The target is an XRE family transcriptional regulator from Paenibacillaceae, possibly a single domain of it: MAKRRFVTNIQEVRKERGMTQQEVGQGFRKPVDITMISRWERGVVRPTATNLLELARVLKINPAKLHFVEDRQDSL

The starting binder is a nanobody, numbered sequentially along its chain: QVQLQESGGGLVQPGGSLRLSCIASGRTSSVQLMGWFRQVPGKERTFVSGIILDSGDTYYVNSVKGRFTISRDRAKNTVYLQMNSLKPEDTAVYYCAAYDSRRGVWYWGQGTQVTVSS

Predicted complex (target, then binder):
């Protein structure tokens, strides 16, 4: 299992919208696989700027409210 | 850190036009996305438009498509929002925003008022 790099709220937002990971991925203009949605939700990788805007559009949320804050556990 | 300075707001009649500008300064090397948000009193900021600085790809909320055009001048670290066919519902404080893709954080300007009133 890959190490978490980021603390993120994507899963919370998705669940508030009543969407499955598959529904989110299928909402992208270029569909995104459920594996990549899972990696973003688990904080393994941060989306590109393009995919951040696509996530925000699909989740119907202000893109500035999607957070991917680096997990500080590994630096100290 | 990134500092953003907006300009170009004002009062216009419905159907009029305005051009907003935003100059970015400071540590801008990892800023990959710039754009505009707007805020009506008592409500949260909402996304209006964005541009990916490297590719030039543009994004718009549906309510402004066909009326607003975002563009960039990479040499000047500046983005523009050309706002045409303005409507009273476009009245808001417009904030320039910059997304540092390496840090995953947003930077904001102080905002510029746009008022569309007959």
């Amino acid at each position: 299992m890959a190490k978490r790099r980021f603390v993120t709220n994507i899963q919370e937002v998705r669940k508030e919208r009543g969407m499955t990971q598959q529904e989110v991925g299928q909402g992208f203009r270029k569909p995104v696989d459920i594996t990549m949605i899972s990696r973003w939700e688990r904080g393994v990788v941060r989306p590109t700027a393009t995919n951040l805007l696509e996530l925000a559009r699909v989740l119907k949320i202000n893109p500035a409210k999607l957070h991917f804050v680096e997990d500080r556990q590994d630096s100290l | 850190q990134v500092q953003l300075q907006e300009s170009g707001g004002g009062l216009v009649q419905p159907g009029g036009s305005l051009r907003l500008s935003c100059i970015a300064s400071g540590r801008t090397s990892s800023v990959q996305l710039m754009g505009w948000f707007r805020q009506v009193p008592g409500k949260e900021r909402t996304f209006v438009s964005g541009i990916i600085l490297d590719s030039g790809d543009t994004y718009y909320v549906n309510s402004v498509k066909g009326r607003f055009t975002i563009s960039r001048d990479r040499a000047k670290n500046t983005v523009y929002l050309q706002m045409n066919s303005l409507k009273p519902e476009d009245t808001a404080v417009y904030y320039c925003a910059a997304y540092d893709s390496r840090r995953g954080v947003w930077y904001w300007g102080q905002g510029t008022q746009v008022t569309v009133s007959s």

All structures and outcomes here come from computed predictions, and none from measurements of binding.

## Positions 32, 99 and 106

What happens if we mutate the binder's glutamine 32 to tryptophan, tyrosine 99 to phenylalanine and tryptophan 106 to methionine? The mutant is predicted to impair binding severely. In the starting design, our template, Gln32 in CDR1 rests on the target's Ala49. In CDR3, Tyr99 meets the target's Leu52, and Trp106 covers its Pro63 and Ala64. The mutant cannot be placed reliably on the target, so we cannot tell which mutation is responsible.

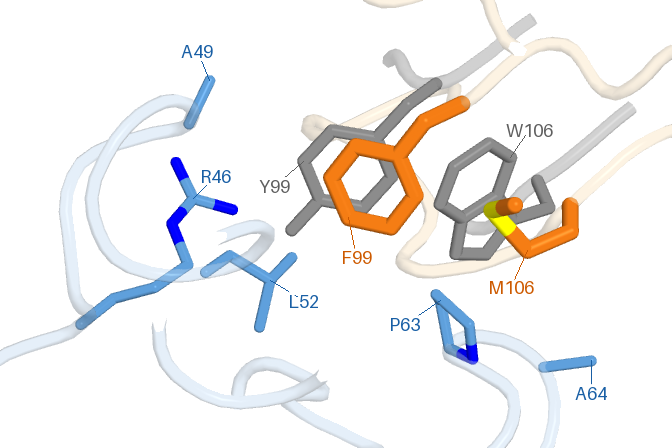
Tryptophan 106 to methionine and tyrosine 99 to phenylalanine near target Ala49, Leu52, Pro63 and Ala64, with old side chains gray, new ones orange and target residues blue. These views use one predicted model apiece and draw its polar contacts as dashes; the text counts only contacts that most of the models share.

## Positions 59, 102 and 106

How about tyrosine 59 to asparagine, arginine 102 to glutamine and tryptophan 106 to tyrosine? Again, predicted binding is greatly impaired. Yet Asn59 in CDR2 still touches the target's Leu53, Gln102 in CDR3 keeps a backbone hydrogen bond to its Arg46, and Tyr106 adds its Leu52 to Pro63 and Ala64. The contacts do not explain the loss, though smaller side chains at 59 and 106 may bury less surface.

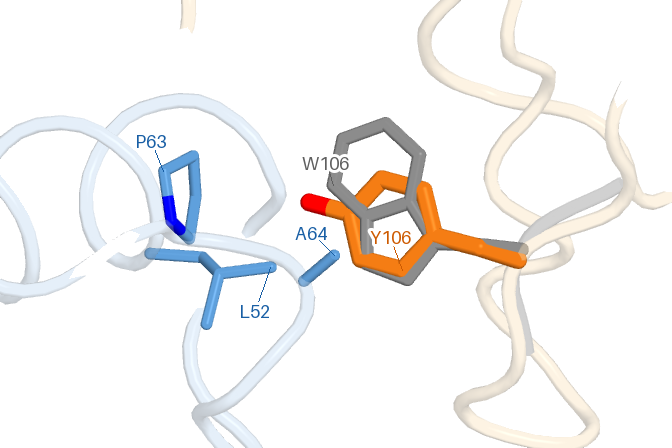
Tryptophan 106 to tyrosine, with target Leu52, Pro63 and Ala64.

## The hydroxyl at 99

What does tyrosine 99 to phenylalanine do alone? It is predicted to impair binding. Both rings lie against Leu52 in a target helix, and only a hydroxyl distinguishes them. That group apparently contributes something, but the contacts do not reveal what.

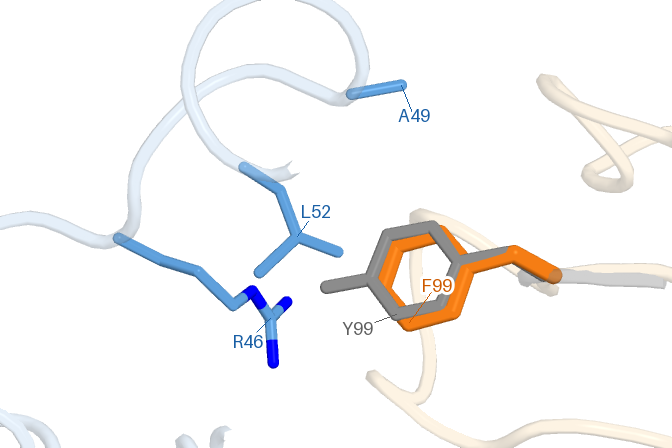
Tyrosine 99 to phenylalanine, with target Arg46, Ala49 and Leu52.

## Positions 59, 102 and 104

Suppose we combine tyrosine 59 to tryptophan, arginine 102 to glutamine and glycine 104 to alanine? This mutant is predicted to improve binding, and it becomes the template with all three mutations.

Where Tyr59 meets only the target's Leu53, Trp59 also spreads over Arg29, Thr50 and Glu54, and hydrogen bonds to Glu54. A broad ring carrying an NH donor seems well suited to this mix of hydrophobic and polar groups. The binder's neighboring Thr58 gains a backbone hydrogen bond to Arg29. In CDR3, Gln102 retains the backbone bond to the target's Arg46, while Ala104 settles against that arginine, which glycine only grazes. This mutant alone cannot divide the credit.

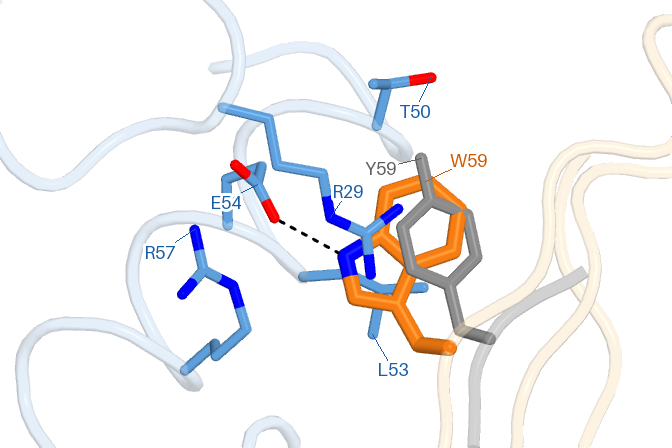
Tyrosine 59 to tryptophan, with target Arg29, Thr50, Leu53, Glu54 and Arg57.

## A charge at 99

And tyrosine 99 to aspartate? A large impairment of binding is predicted. The template's ring lies on the target's Leu52, whereas the mutant yields no trustworthy complex. A short, charged side chain is probably a poor partner for leucine, since it would shed water with little in return.

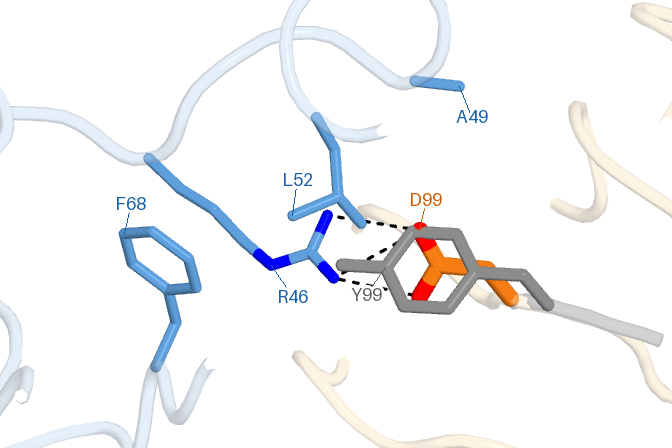
Tyrosine 99 to aspartate, with target Arg46, Ala49, Leu52 and Phe68.

## A branched chain at 106

What follows from tryptophan 106 to isoleucine? Binding is predicted to be severely impaired. Trp106 covers the target's helical Pro63 and Ala64, and with isoleucine the binder finds no dependable position. Both side chains are hydrophobic, so the site likely needs the breadth or flatness of the ring as well.

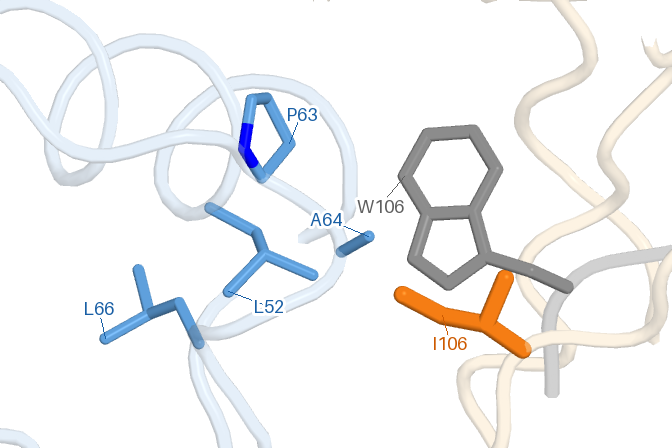
Tryptophan 106 to isoleucine, with target Leu52, Pro63, Ala64 and Leu66.

## Hydroxyls in two loops

How do tryptophan 59 to tyrosine, glutamine 102 to serine and alanine 104 to serine fare? Together they are predicted to impair binding. Ser102 preserves the backbone bond to the target's Arg46, and Ser104 hydrogen bonds to that arginine and touches Phe68 on a target strand. But Tyr59 reaches only Arg29 and Leu53, and the binder's Thr58 loses its bond to Arg29. The losses in CDR2 may outweigh the new contacts in CDR3.

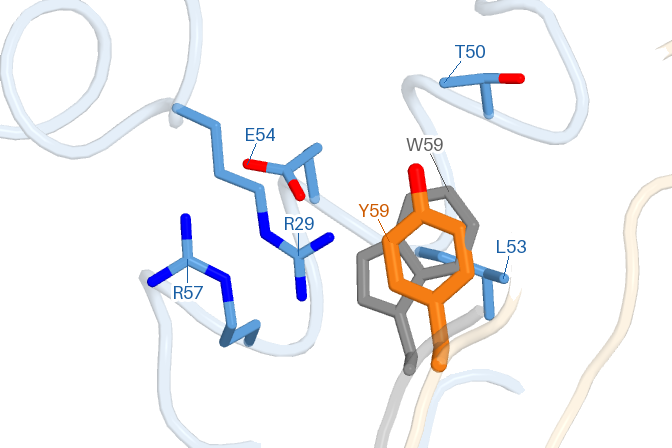
Tryptophan 59 to tyrosine, with target Arg29, Thr50, Leu53, Glu54 and Arg57.

## The ring at 59

What if tryptophan 59 to tyrosine is the only mutation? This too is predicted to impair binding. Tyrosine keeps the target's Arg29 and Leu53 but gives up Thr50 and Glu54, hydrogen bond included. Now we can credit Trp59 itself, probably for its greater reach and its well-placed donor.

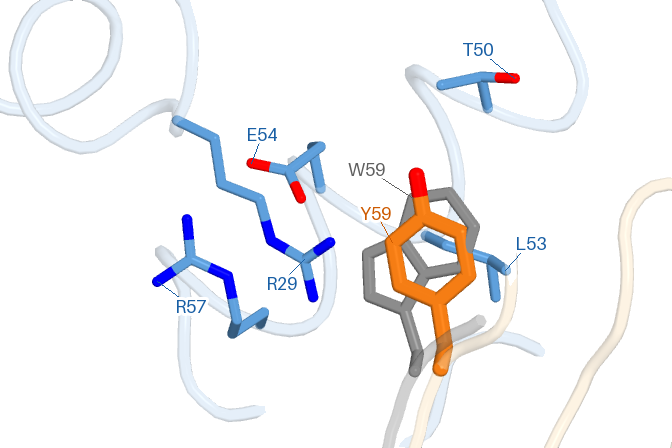
Tryptophan 59 to tyrosine on its own, with target Arg29, Thr50, Leu53, Glu54 and Arg57.

## Positions 32, 103 and 104

What comes of glutamine 32 to valine, arginine 103 to tyrosine and alanine 104 to glutamate? The prediction is impaired binding. Val32, like Gln32, only brushes the target's Ala49, and Tyr103 in CDR3 loses the faint touch on its Arg46. Glu104 forms a salt bridge with Arg46, but the backbone bond from the binder's Gln102 disappears. Pairing charges may not pay if it disturbs the loop, though none of these mutations is isolated.

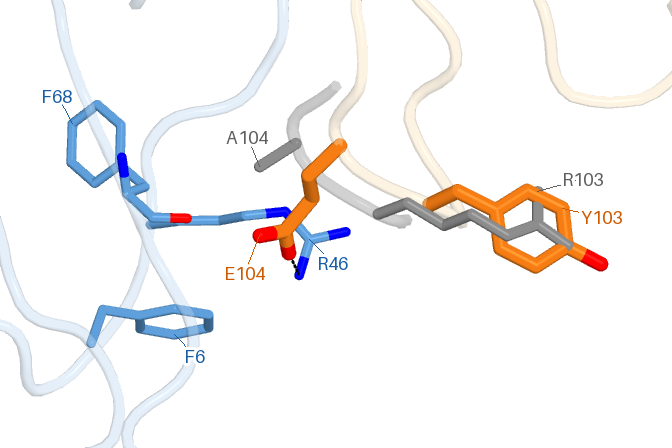
Alanine 104 to glutamate and arginine 103 to tyrosine, with target Phe6, Arg46 and Phe68.

## A change in each CDR

What about leucine 33 to tyrosine, tryptophan 59 to histidine and tyrosine 99 to leucine? These are predicted to impair binding heavily, and no reliable complex emerges. In the template, Leu33 in CDR1 meets the target's Ala49 and Leu53, Trp59 also covers Leu53, and Tyr99 meets Leu52. Reshaping all three partners of this helical surface may spoil the fit in several places.

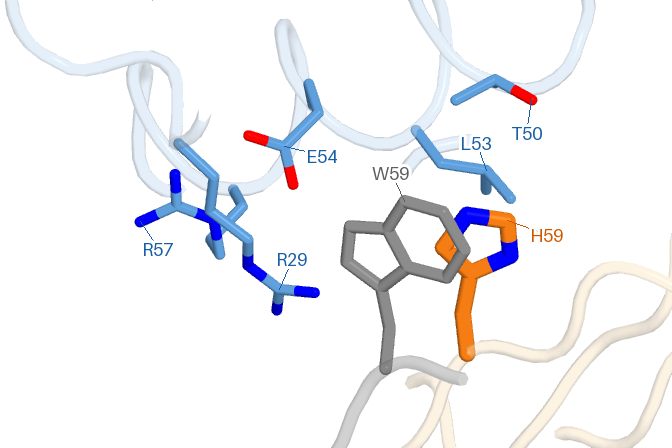
Tryptophan 59 to histidine, with target Arg29, Thr50, Leu53, Glu54 and Arg57.

## Position 58 in CDR2

What is the effect of threonine 58 to glutamine? It is predicted to impair binding. Thr58 makes a backbone hydrogen bond to Arg29 in a target loop, while Gln58 scarcely reaches that residue. Threonine's branched side chain may hold the backbone in position, so a side chain can matter even when the backbone makes the bond.

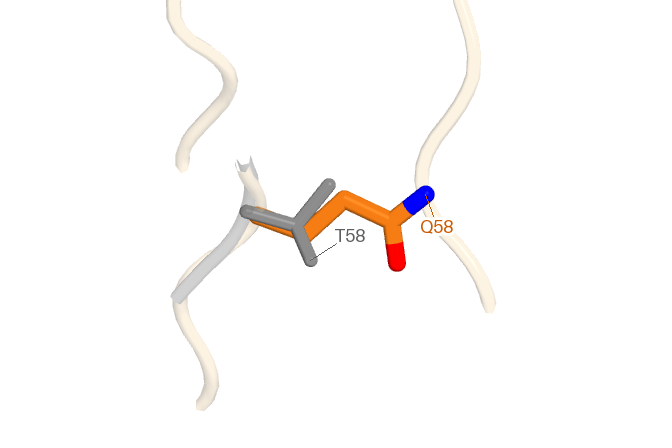
Threonine 58 to glutamine, with no target residue near enough to be drawn.

## Positions 32, 59 and 101

Now, what of glutamine 32 to leucine, tryptophan 59 to histidine and serine 101 to aspartate? Predicted binding is impaired. Leu32 stays marginal at the target's Ala49. In CDR3, Asp101 turns light touches into hydrogen bonds with the target's Arg46 and Ala49, both involving backbone, and the binder's Ile52 gains the target's Thr50. His59, however, keeps only Leu53, and Thr58 loses its bond to Arg29. The smaller ring is a plausible cause, consistent with tyrosine at this position.

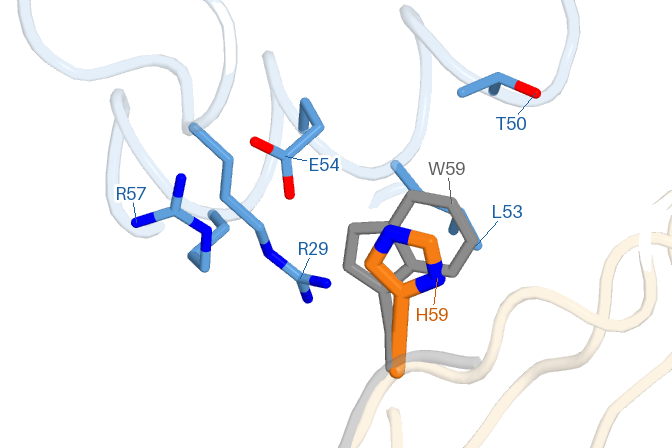
Tryptophan 59 to histidine, with target Arg29, Thr50, Leu53, Glu54 and Arg57.

## Position 33 in CDR1

What happens with leucine 33 to alanine? The mutation is predicted to improve binding, and it joins the template. Leu33 presses on the target's Ala49 and Leu53, which Ala33 hardly touches. But its neighbors gain: the binder's Gln32 now sits against Ala49 and hydrogen bonds to its backbone, and Ile52 in CDR2 picks up the target's Thr50. Removing bulk seems to let the surrounding residues approach the helix more closely.

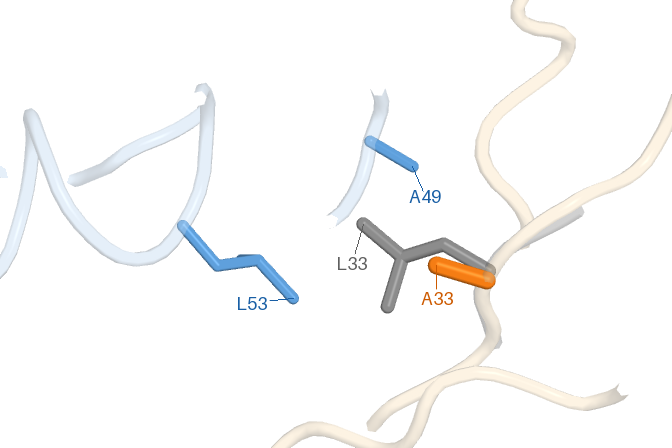
Leucine 33 to alanine, with target Ala49 and Leu53.

## Positions 52, 99 and 101

How does the binder take isoleucine 52 to proline, tyrosine 99 to lysine and serine 101 to aspartate? Binding is predicted to be greatly impaired. Pro52 adds the target's Leu53 to Ala49 and Thr50, Asp101 makes a backbone bond to its Arg46, and Trp59 gains its Ala56 and Pro63. Against that, Lys99 keeps Leu52 but loses Ala49, Gln32 loses its hydrogen bond, and the framework's Phe37 leaves the target's Asn62 and Pro63. Such scattered changes suggest that the whole binder shifts, perhaps because proline constrains CDR2 or lysine brings charge to a hydrophobic surface.

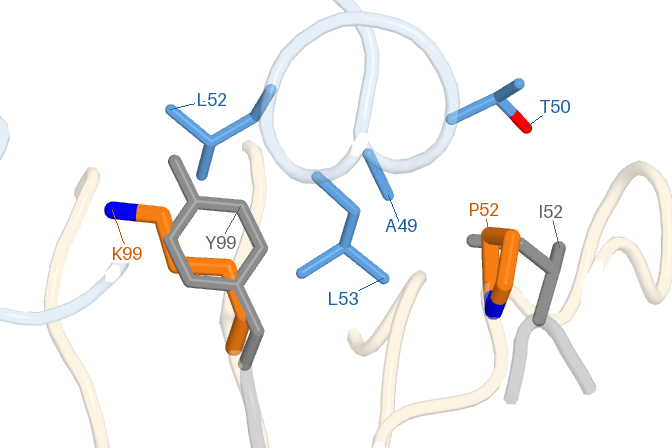
Isoleucine 52 to proline and tyrosine 99 to lysine, with target Ala49, Thr50, Leu52 and Leu53.

## Along CDR3

Where do glutamine 102 to leucine, arginine 103 to glutamate and tryptophan 106 to tyrosine lead? They are predicted to impair binding. Leu102 keeps the backbone bond to the target's Arg46, but Glu103 makes no lasting contact despite its complementary charge. Tyr106 holds the target's Ala64 and loses Pro63. Reduced coverage there may contribute, although the three mutations cannot be separated.

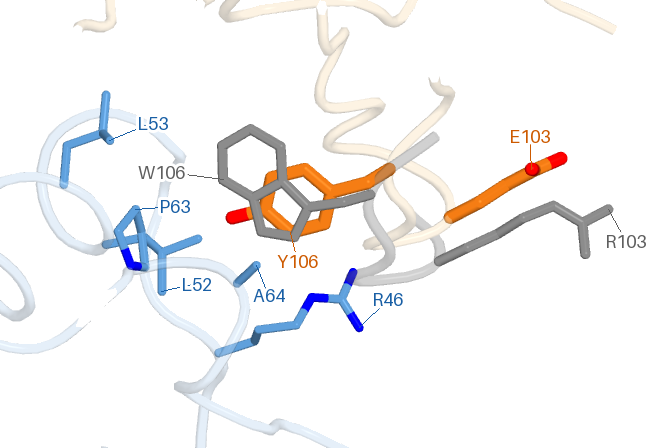
Tryptophan 106 to tyrosine and arginine 103 to glutamate, with target Arg46, Leu52, Leu53, Pro63 and Ala64.

## Position 101 in CDR3

And serine 101 to glutamine? Predicted binding is essentially unchanged, so the template keeps serine. Ser101 merely skims the target's Arg46. Gln101 makes a backbone bond to it, lies against Thr48 and Ala49, and hydrogen bonds to the backbone of Ala49. Meanwhile the binder's Gln32 loses both its packing and its bond there. The two glutamines appear to compete for one site, so the gain is probably just an exchange.

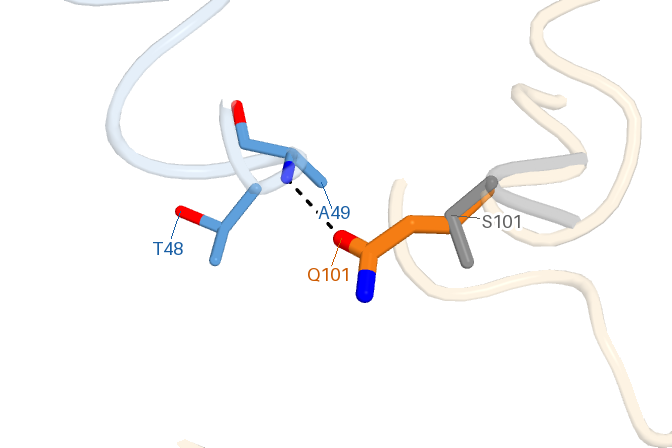
Serine 101 to glutamine, with target Thr48 and Ala49.

## What this target favors

The best design carries leucine 33 to alanine, tyrosine 59 to tryptophan, arginine 102 to glutamine and glycine 104 to alanine. Its modelled interface is confident, and it is predicted to improve binding greatly over the start.

Its sequence is: QVQLQESGGGLVQPGGSLRLSCIASGRTSSVQAMGWFRQVPGKERTFVSGIILDSGDTWYVNSVKGRFTISRDRAKNTVYLQMNSLKPEDTAVYYCAAYDSQRAVWYWGQGTQVTVSS

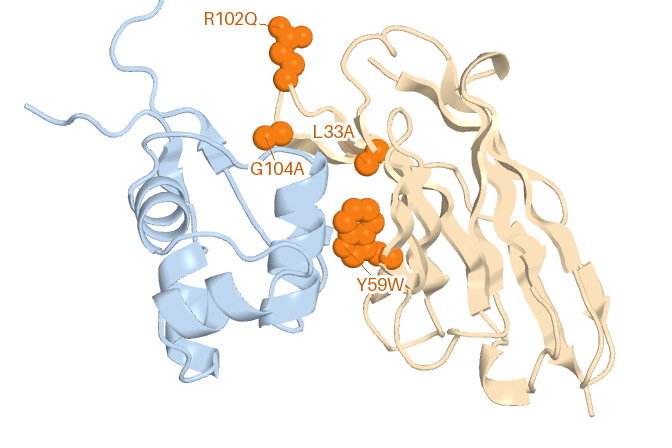
The final complex, with the target pale blue, the binder pale orange and side chains that differ from the start as orange spheres.

So what do the predictions favor? First, broad aromatic side chains on the target's helices: Trp59 across Thr50, Leu53, Glu54 and Arg57 and reaching the loop's Arg29, Tyr99 with its hydroxyl at Ala49 and Leu52, and Trp106 over Pro63 and Ala64. They favor a small residue at binder position 33, apparently leaving room for Gln32 and Ile52, and threonine at 58 for the backbone bond to the target's Arg29. At the target's Arg46, the backbone bond from position 102 forms with several side chains, and Ala104 adds packing, though neither mutation is tested alone.

The framework, never mutated here, completes the interface. Its Phe37, Phe47 and Trp108 together cover the target's Leu53 and Asn62 through Ala64, its Arg45 makes a backbone bond to Asn62, and its Glu44 forms a salt bridge with Lys65.

The predictions argue against smaller side chains at 59 and 106, against charge at 99, and against new polar contacts that come at the cost of existing ones.